Designing a minibinder against a nucleoside diphosphate kinase regulator

A methionine lies on the face of a helix, with small alanines nearby and acidic side chains around the edges. This patch belongs to a nucleoside diphosphate kinase regulator from Sphingomonadales, the target of a helical, 75-residue minibinder. All structures and outcomes here are computed predictions, and none comes from an assay.

The target, possibly one domain of the full protein, is: MSPDSPLVATAQPPLHVIDTEYDRIADLAMRVSASEPVLAQRLMDELDRADVHAAGDLPPGVVTLNAQVDFVDEGSGSRRSVRLVLPAEADVAAGKVSILTPVGAGLIGMSEGGAILWPDREGQPRTLRIVRVVPAQA

The starting binder is: SSLKALLEAGKEVLSPEEKEALAEAILERMKGYTEEELFDSFYAEYRSKFVKRTLFDTYVILLGKWRAAKAAAAQ

Predicted complex (target, then binder):
Amino acid sequence: MSPDSPLVATAQPPLHVIDTEYDRIADLAMRVSASEPVLAQRLMDELDRADVHAAGDLPPGVVTLNAQVDFVDEGSGSRRSVRLVLPAEADVAAGKVSILTPVGAGLIGMSEGGAILWPDREGQPRTLRIVRVVPAQA
Amino acid sequence: SSLKALLEAGKEVLSPEEKEALAEAILERMKGYTEEELFDSFYAEYRSKFVKRTLFDTYVILLGKWRAAKAAAAQ
Repeated sequence: MSPDSPLVATAQPPLHVIDTEYDRIADLAMRVSASEPVLAQRLMDELDRADVHAAGDLPPGVVTLNAQVDFVDEGSGSRRSVRLVLPAEADVAAGKVSILTPVGAGLIGMSEGGAILWPDREGQPRTLRIVRVVPAQA
Repeated sequence: SSLKALLEAGKEVLSPEEKEALAEAILERMKGYTEEELFDSFYAEYRSKFVKRTLFDTYVILLGKWRAAKAAAAQ
């Protein structure tokens, strides 16, 4: 969602966030609000609409920080897998995608069965469907 | 009103115009602060479980105004 767009999506799949991760993501958004204004705003928009849970109450299959997320590209059938991490832990070669990227911000709090848009090398959006979420160890 | 009272107002849902006015009022109380002190003051209130959106938006507006004022003073 562009910062120049006043439109707010009114019907989206529910997001679910662990209360401690809510705080960590809000902290990140505030810390990067000047340097990454579009992503910070997007993270805050997501937190505004999320259902917040204690960790023990989180529905199964929800993408949390450090979760491994498996996708299927709906156009090609190809499979991909990433781990969603905080920015300091990002490592593309190791499949670690920062939450402070368009893809990572789109993943947090989503459930299995949800879909994201992931631009290909040419900038064309690909629809990737979440088929499995393996949460970080408790 | 006091800085604490103004930060408390940032816990409410405000219109864009009200956020601008709040940012201006807070700027007046914080014009001698460093950027780190601005952040820390907002962050102390921001960490509570409340609707964080207004305080986030007000901080973004304020930081922009504060940086512009600091750049003007350096000329």

The methionine is the target's Met30, which the binder meets with its third and fourth helices. Every swap is in the binder, and each variant is made from and compared with the parent, the best design so far.

What does Phe39Asp/Lys49Arg/Phe56Ile do? Phe39 rests on the target's Met30 and Arg31, Lys49 has no lasting contact, and Phe56 covers the target's Ala29, Met30, Ser33, Ala40 and Met44. The variant ranks far worse, with no dependable binding position. Removing two rings probably strips nonpolar cover from the methionine, though the swaps cannot be judged separately.

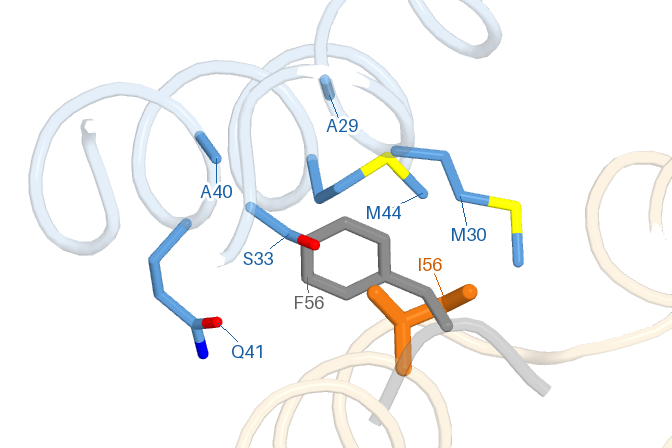
Phe56Ile near the target's Ala29, Met30, Ala40 and Met44, with the old side chain gray, the new one orange and target residues blue. Here and below, any dashes link polar atoms that lie close in one sampled model; a bond that most other predictions lack is treated as absent in the text.

How does Arg53Phe fare? Arg53, on the fourth helix, lies against the target's Met44 and forms salt bridges with its Asp45 and Asp48. This swap is predicted to impair binding greatly, and the complex becomes uncertain. A phenyl ring might suit a methionine, but it cannot pair with aspartates, which likely explains the loss.

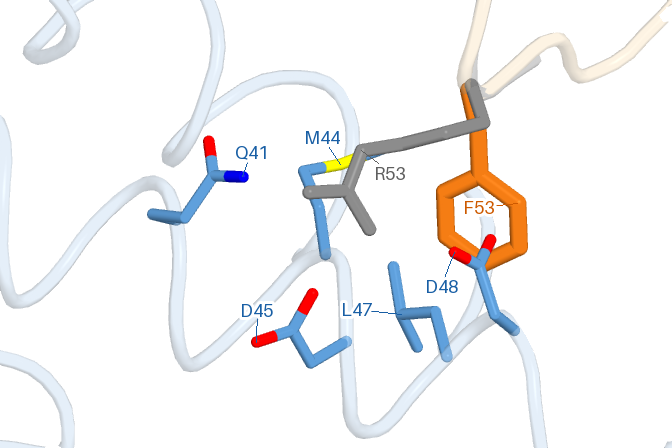
Arg53Phe beside the target's Met44, Asp45 and Asp48.

What about Arg67Ile, farther along that helix? Arg67 only grazes the target's Ala34. The variant badly underperforms in silico and finds no reliable placement. So faint a contact does not explain so large an effect.

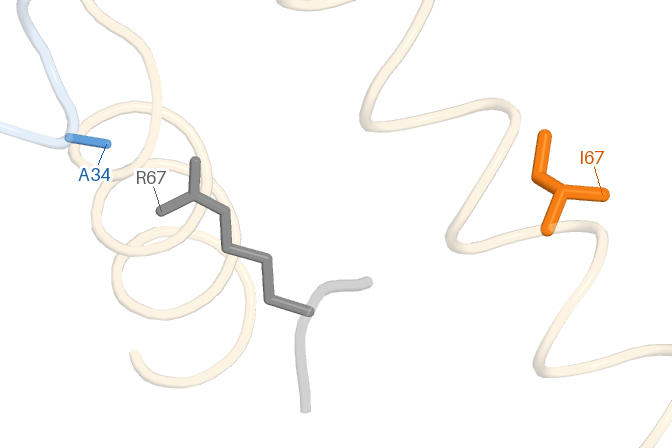
Arg67Ile near the target's Ala34.

What follows from Tyr46Phe, which removes a hydroxyl on the third helix? Tyr46 hydrogen-bonds to the backbone of the target's Ala26 and leans on that residue and Met30. The variant ranks far better and becomes the parent. Phe46 itself makes no steady target contact, but the binder's Tyr43 and Leu55 now reach Met30 as Phe42 leaves it, and Lys52 meets the target's Asp23. The old hydrogen bond may have held the binder in a less favorable seating.

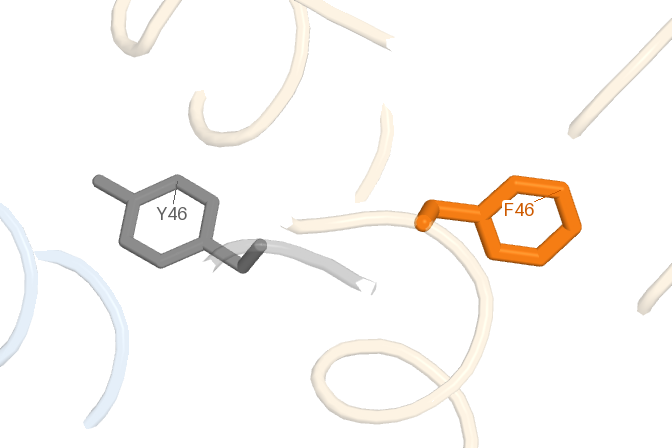
Tyr46Phe, with no target residue close enough to be drawn.

And what of adding a hydroxyl, with Phe39Tyr? Phe39 sits against the target's Met30 and Arg31. The swap is predicted to improve binding and is carried forward. Tyr39 keeps both contacts, the binder's Phe42 returns to Met30, and Arg67 gains a hydrogen bond to the backbone of the target's Ala34. Tyrosine plausibly preserves the packing while offering a polar tip to charged surroundings.

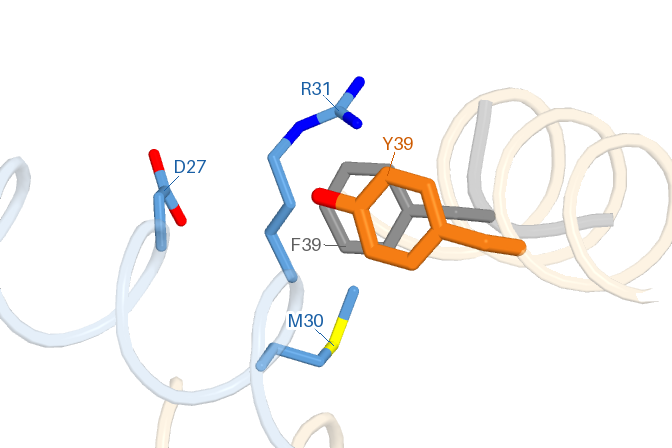
Phe39Tyr beside the target's Asp27, Met30 and Arg31.

How does Glu35Val/Tyr39Ala/Phe56Leu compare? Glu35 brushes the target's Ala34, Tyr39 covers its Met30 and Arg31, and Phe56 fills the patch between its helices, now including Gln41. By the model, this variant is far less likely to bind, and no clear arrangement emerges. The same two rings are gone as in the first variant, suggesting that smaller side chains leave this surface poorly filled.

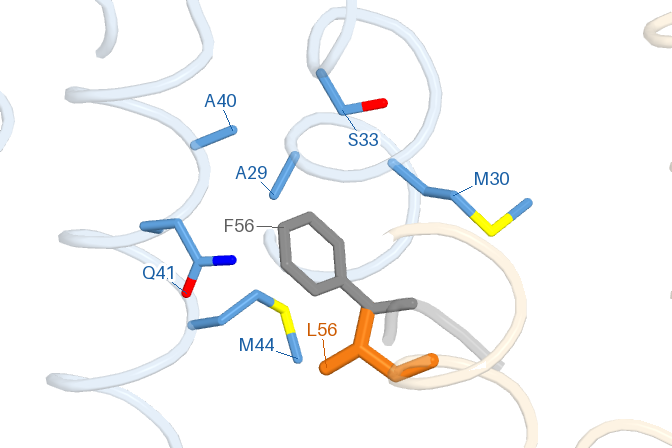
Phe56Leu among the target's Ala29, Met30, Ser33, Ala40, Gln41 and Met44.

What is the effect of Phe42Asn/Lys52Leu/Arg53Lys? Phe42 touches the target's Met30. Lys52 runs along the target's Tyr22, Asp23 and Ala26 and pairs with Asp27, while Arg53 bridges Asp45 and Asp48 and hydrogen-bonds to the Met44 backbone. The ranking is far worse, and the model cannot place the binder with confidence. Any of the swaps could contribute: asparagine is a polar neighbor for methionine, leucine has no charge, and lysine offers fewer hydrogen-bond donors than arginine.

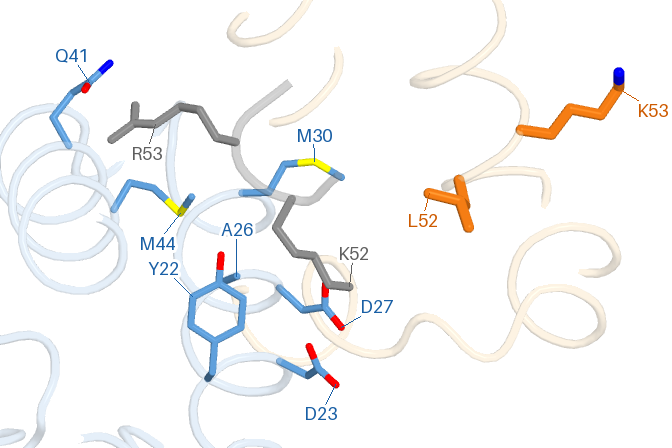
Lys52Leu and Arg53Lys near the target's Tyr22, Asp23, Asp27 and Met44.

Where does Tyr39His/Tyr43Met/Arg53Ala land? Tyr39 contacts the target's Met30 and Arg31, Tyr43 lies on Met30 and hydrogen-bonds to Asp27, and Arg53 holds Asp45 and Asp48. The variant underperforms its parent in silico. The binder shifts, with His39 bonding to Asp27, Met43 settling on Asp23, Ala26 and Met30, and the binder's Phe46 now reaching the target. Ala53 hardly touches anything, so the new contacts may not repay the lost salt bridges.

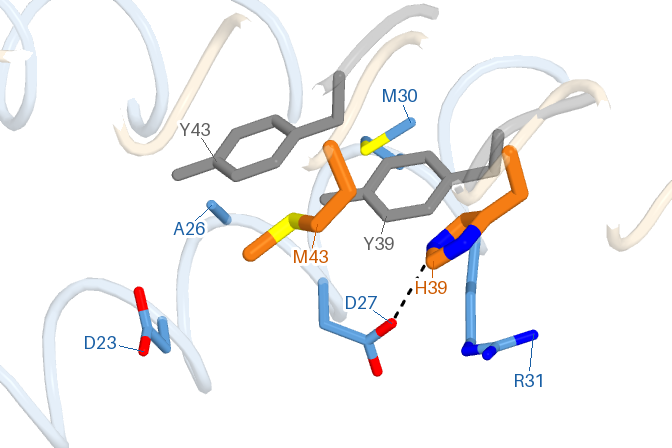
Tyr43Met and Tyr39His beside the target's Asp23, Ala26, Asp27, Met30 and Arg31.

What happens with Tyr43Phe/Lys52Arg/Leu55Glu/Phe56Tyr? Tyr43 and Lys52 both engage the target's Asp27, while Leu55 and Phe56 press on its Met30. Predicted binding is severely impaired, leaving no trustworthy complex. Glutamate and tyrosine would bring polar groups into a largely nonpolar patch, and Phe43 cannot hydrogen-bond to the aspartate, but which matters most is unresolved.

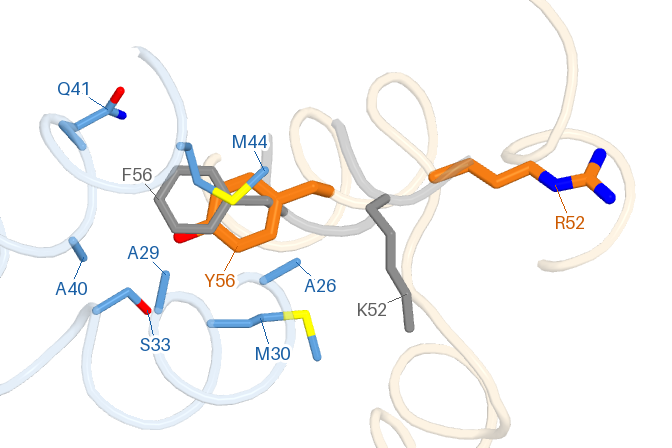
Phe56Tyr and Lys52Arg near the target's Ala26, Ala29, Met30, Ala40 and Met44.

What does Arg47Lys do alone? Arg47, on the third helix, has no persistent contact with the target. The variant ranks worse. Lys47 has none either, but the binder's Lys52 trades the target's Asp27 for Asp23, Tyr39 bonds to Asp27, and Phe42 and Leu63 lose their hold on Met30 and Ala34. The effect appears indirect, and the contacts give no clear cause.

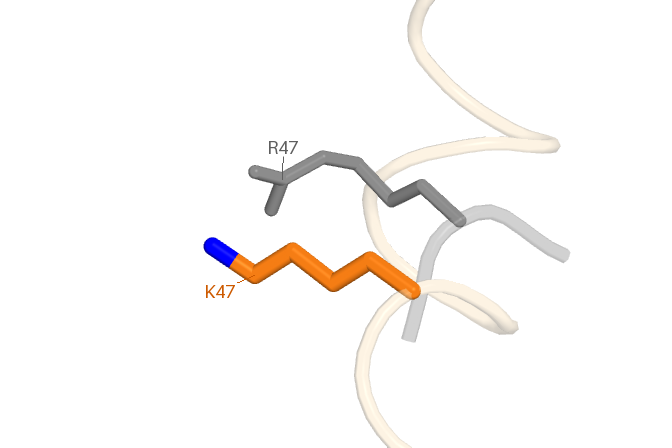
Arg47Lys, with no target residue near enough to show.

How does the model judge Glu35Gln/Tyr59Arg/Leu63Tyr/Arg67Tyr? Tyr59 rests on the target's Met30, and the others gather at its Ala34, where Glu35 skims past, Leu63 packs and Arg67 bonds to the backbone. It finds the variant much less likely to bind. Arg59 keeps Met30 and bonds to its backbone, and Tyr63 stays on Ala34, but Gln35 loses touch and Tyr67 scarcely reaches. The binder's Phe42 and Tyr43 also leave Met30, so thinner packing and the lost Arg67 bond may share the blame.

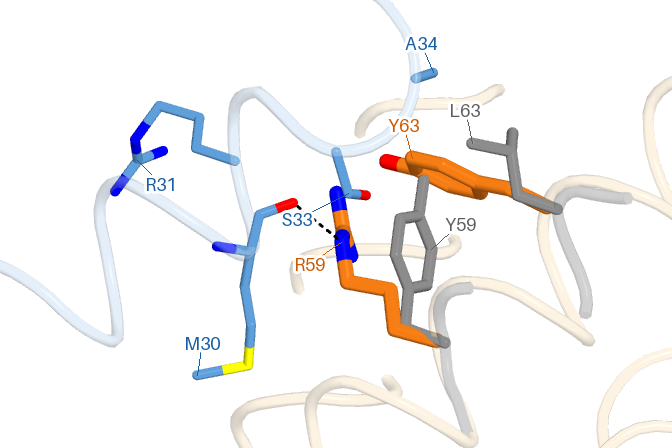
Tyr59Arg and Leu63Tyr beside the target's Met30, Arg31, Ser33 and Ala34.

What comes of Tyr43Arg/Lys52His/Arg53Ile? Tyr43 and Lys52 interact with the target's Asp27, and Arg53 with its Asp45 and Asp48. The design ranks far below the parent. In a shifted complex, Arg43 forms salt bridges with Asp23 and Asp27 and the binder's Lys49 pairs with the target's Asp19, but His52 disengages and Ile53 keeps only Met44. New charge pairs apparently do not make up for the original ones and the packing lost in the shift.

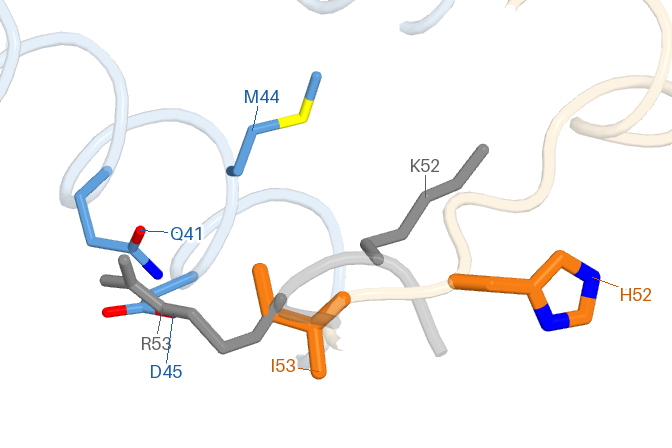
Arg53Ile and Lys52His near the target's Gln41, Met44 and Asp45.

How does Tyr43Phe/Leu55Phe/Leu63Ile turn out? Tyr43 hydrogen-bonds to the target's Asp27, Leu55 touches its Met30 and Leu63 its Ala34. These swaps are predicted to impair binding sharply. Phe55 and Ile63 retain their partners, but Phe43 has no steady contact, and the binder's Lys52 lets go of Asp23, Ala26 and Asp27. Although Tyr39 picks up a bond to Asp27, the grip on this acidic edge seems loosened.

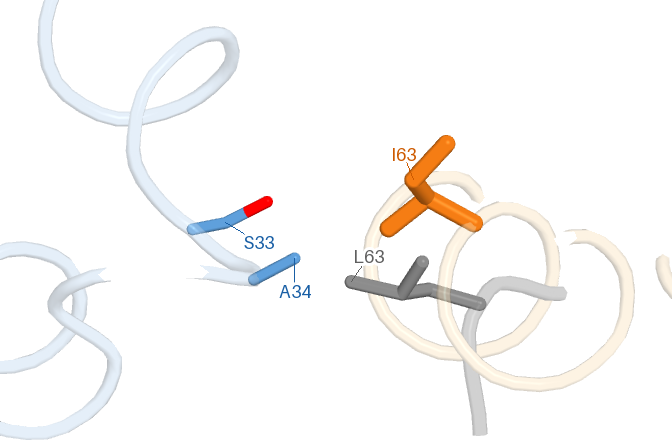
Leu63Ile beside the target's Ser33 and Ala34.

What about Glu35Leu/Arg47Lys/Val60Asn? Glu35 and Val60 make only glancing contact with the target's Ala34 and Ser33, respectively, and Arg47 has no regular partner. The variant outperforms the parent in silico and replaces it. Leu35 packs against Ala34, Asn60 hydrogen-bonds to Ser33, and the binder's Tyr59 and Leu63 close in on that serine as Phe56 withdraws from it. Lys47 still has no steady partner and ranked worse alone, so the gain probably comes from matching leucine to alanine, asparagine to serine, or both.

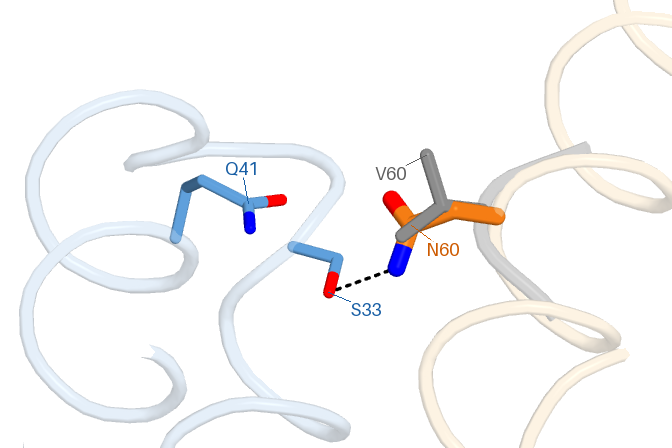
Val60Asn near the target's Ser33 and Gln41.

What does Leu22Glu/Ile26Val/Tyr43His/Ser48Glu bring? The binder's Leu22 and Ile26, on its second helix, and its Ser48 have no stable target contacts, while Tyr43 engages the target's Asp27 and Met30. The model rates this variant more likely to bind, and it becomes the parent. His43 keeps the hydrogen bond and the Met30 contact, and the other new residues stay off the target. The binder's Leu3 gains the target's Asp19, Val52 and His53, while Lys52 loses its Asp27 salt bridge and Tyr59 leaves Ser33. The first helix may be seated better, though no single swap can be credited.

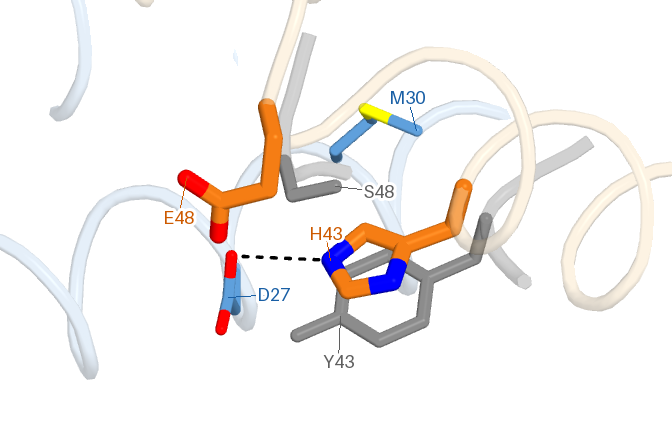
Tyr43His and Ser48Glu, with the target's Asp27 and Met30.

How does Leu7Gln/Glu8Val/Lys52Arg/Leu63Pro perform? On the first helix, Leu7 packs against the target's Tyr22 and Glu8 hydrogen-bonds to it. Lys52 touches that tyrosine and pairs with the target's Asp23, and Leu63 covers its Ser33 and Ala34. The result ranks far worse, without a credible bound position. The swaps likely disturb both ends of the site, undoing the fit around Tyr22 and putting a helix-breaking proline in the fourth helix.

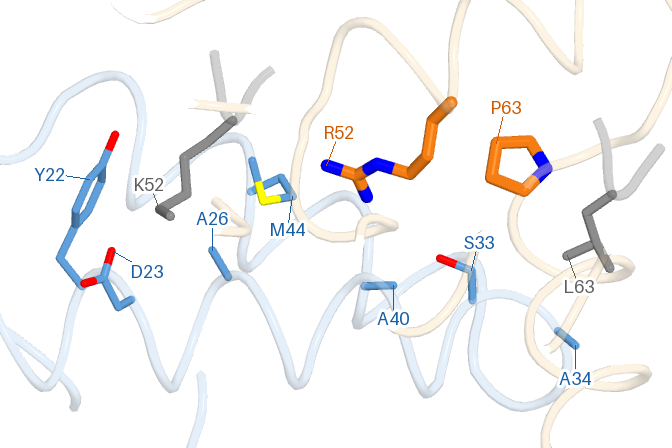
Lys52Arg and Leu63Pro near the target's Tyr22, Asp23, Ser33 and Ala34.

The best design overall carries Leu22Glu/Ile26Val/Glu35Leu/Phe39Tyr/Tyr43His/Tyr46Phe/Arg47Lys/Ser48Glu/Val60Asn. It ranks far better than the start, and its interface is predicted with confidence.

Its sequence is: SSLKALLEAGKEVLSPEEKEAEAEAVLERMKGYTLEELYDSFHAEFKEKFVKRTLFDTYNILLGKWRAAKAAAAQ

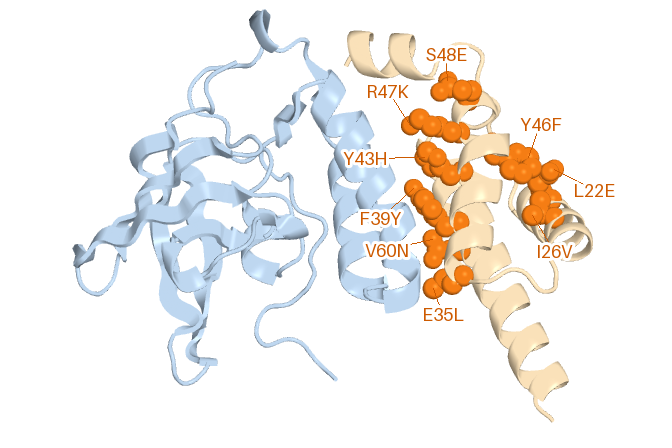
The final complex, with the target pale blue, the binder pale orange and side chains that differ from the start as orange spheres.

The predictions favor a mostly aromatic cover for the target's Met30, supplied by the binder's Tyr39, Phe42, His43, Leu55, Phe56 and Tyr59, with Phe56 extending to the target's Ala40 and Met44. Position 46 does better as phenylalanine than tyrosine, even at the cost of a hydrogen bond.

Around that core, they favor positive charges and hydrogen-bond donors facing the target's aspartates: Arg53 for Asp45 and Asp48, Lys52 for Asp23, and His43 for Asp27, which Lys47 also reaches in the final complex. At one end, the binder's Leu35, Leu63 and Arg67 enclose the target's Ala34, and Asn60 bonds to Ser33. At the other, the binder's Leu3 and Lys4 lie along the target strand bearing Val52, while Leu7 and Glu8 hold the target's Tyr22.

The predictions argue most directly against nonpolar swaps at Arg53 and Arg67, each of which has been tested alone. Evidence from combined swaps also discourages replacing Phe56 or Lys52, shrinking the ring at 39, losing the hydrogen-bond donor at 43, and putting a negative charge or a proline into the helices where they face Met30 and Ala34.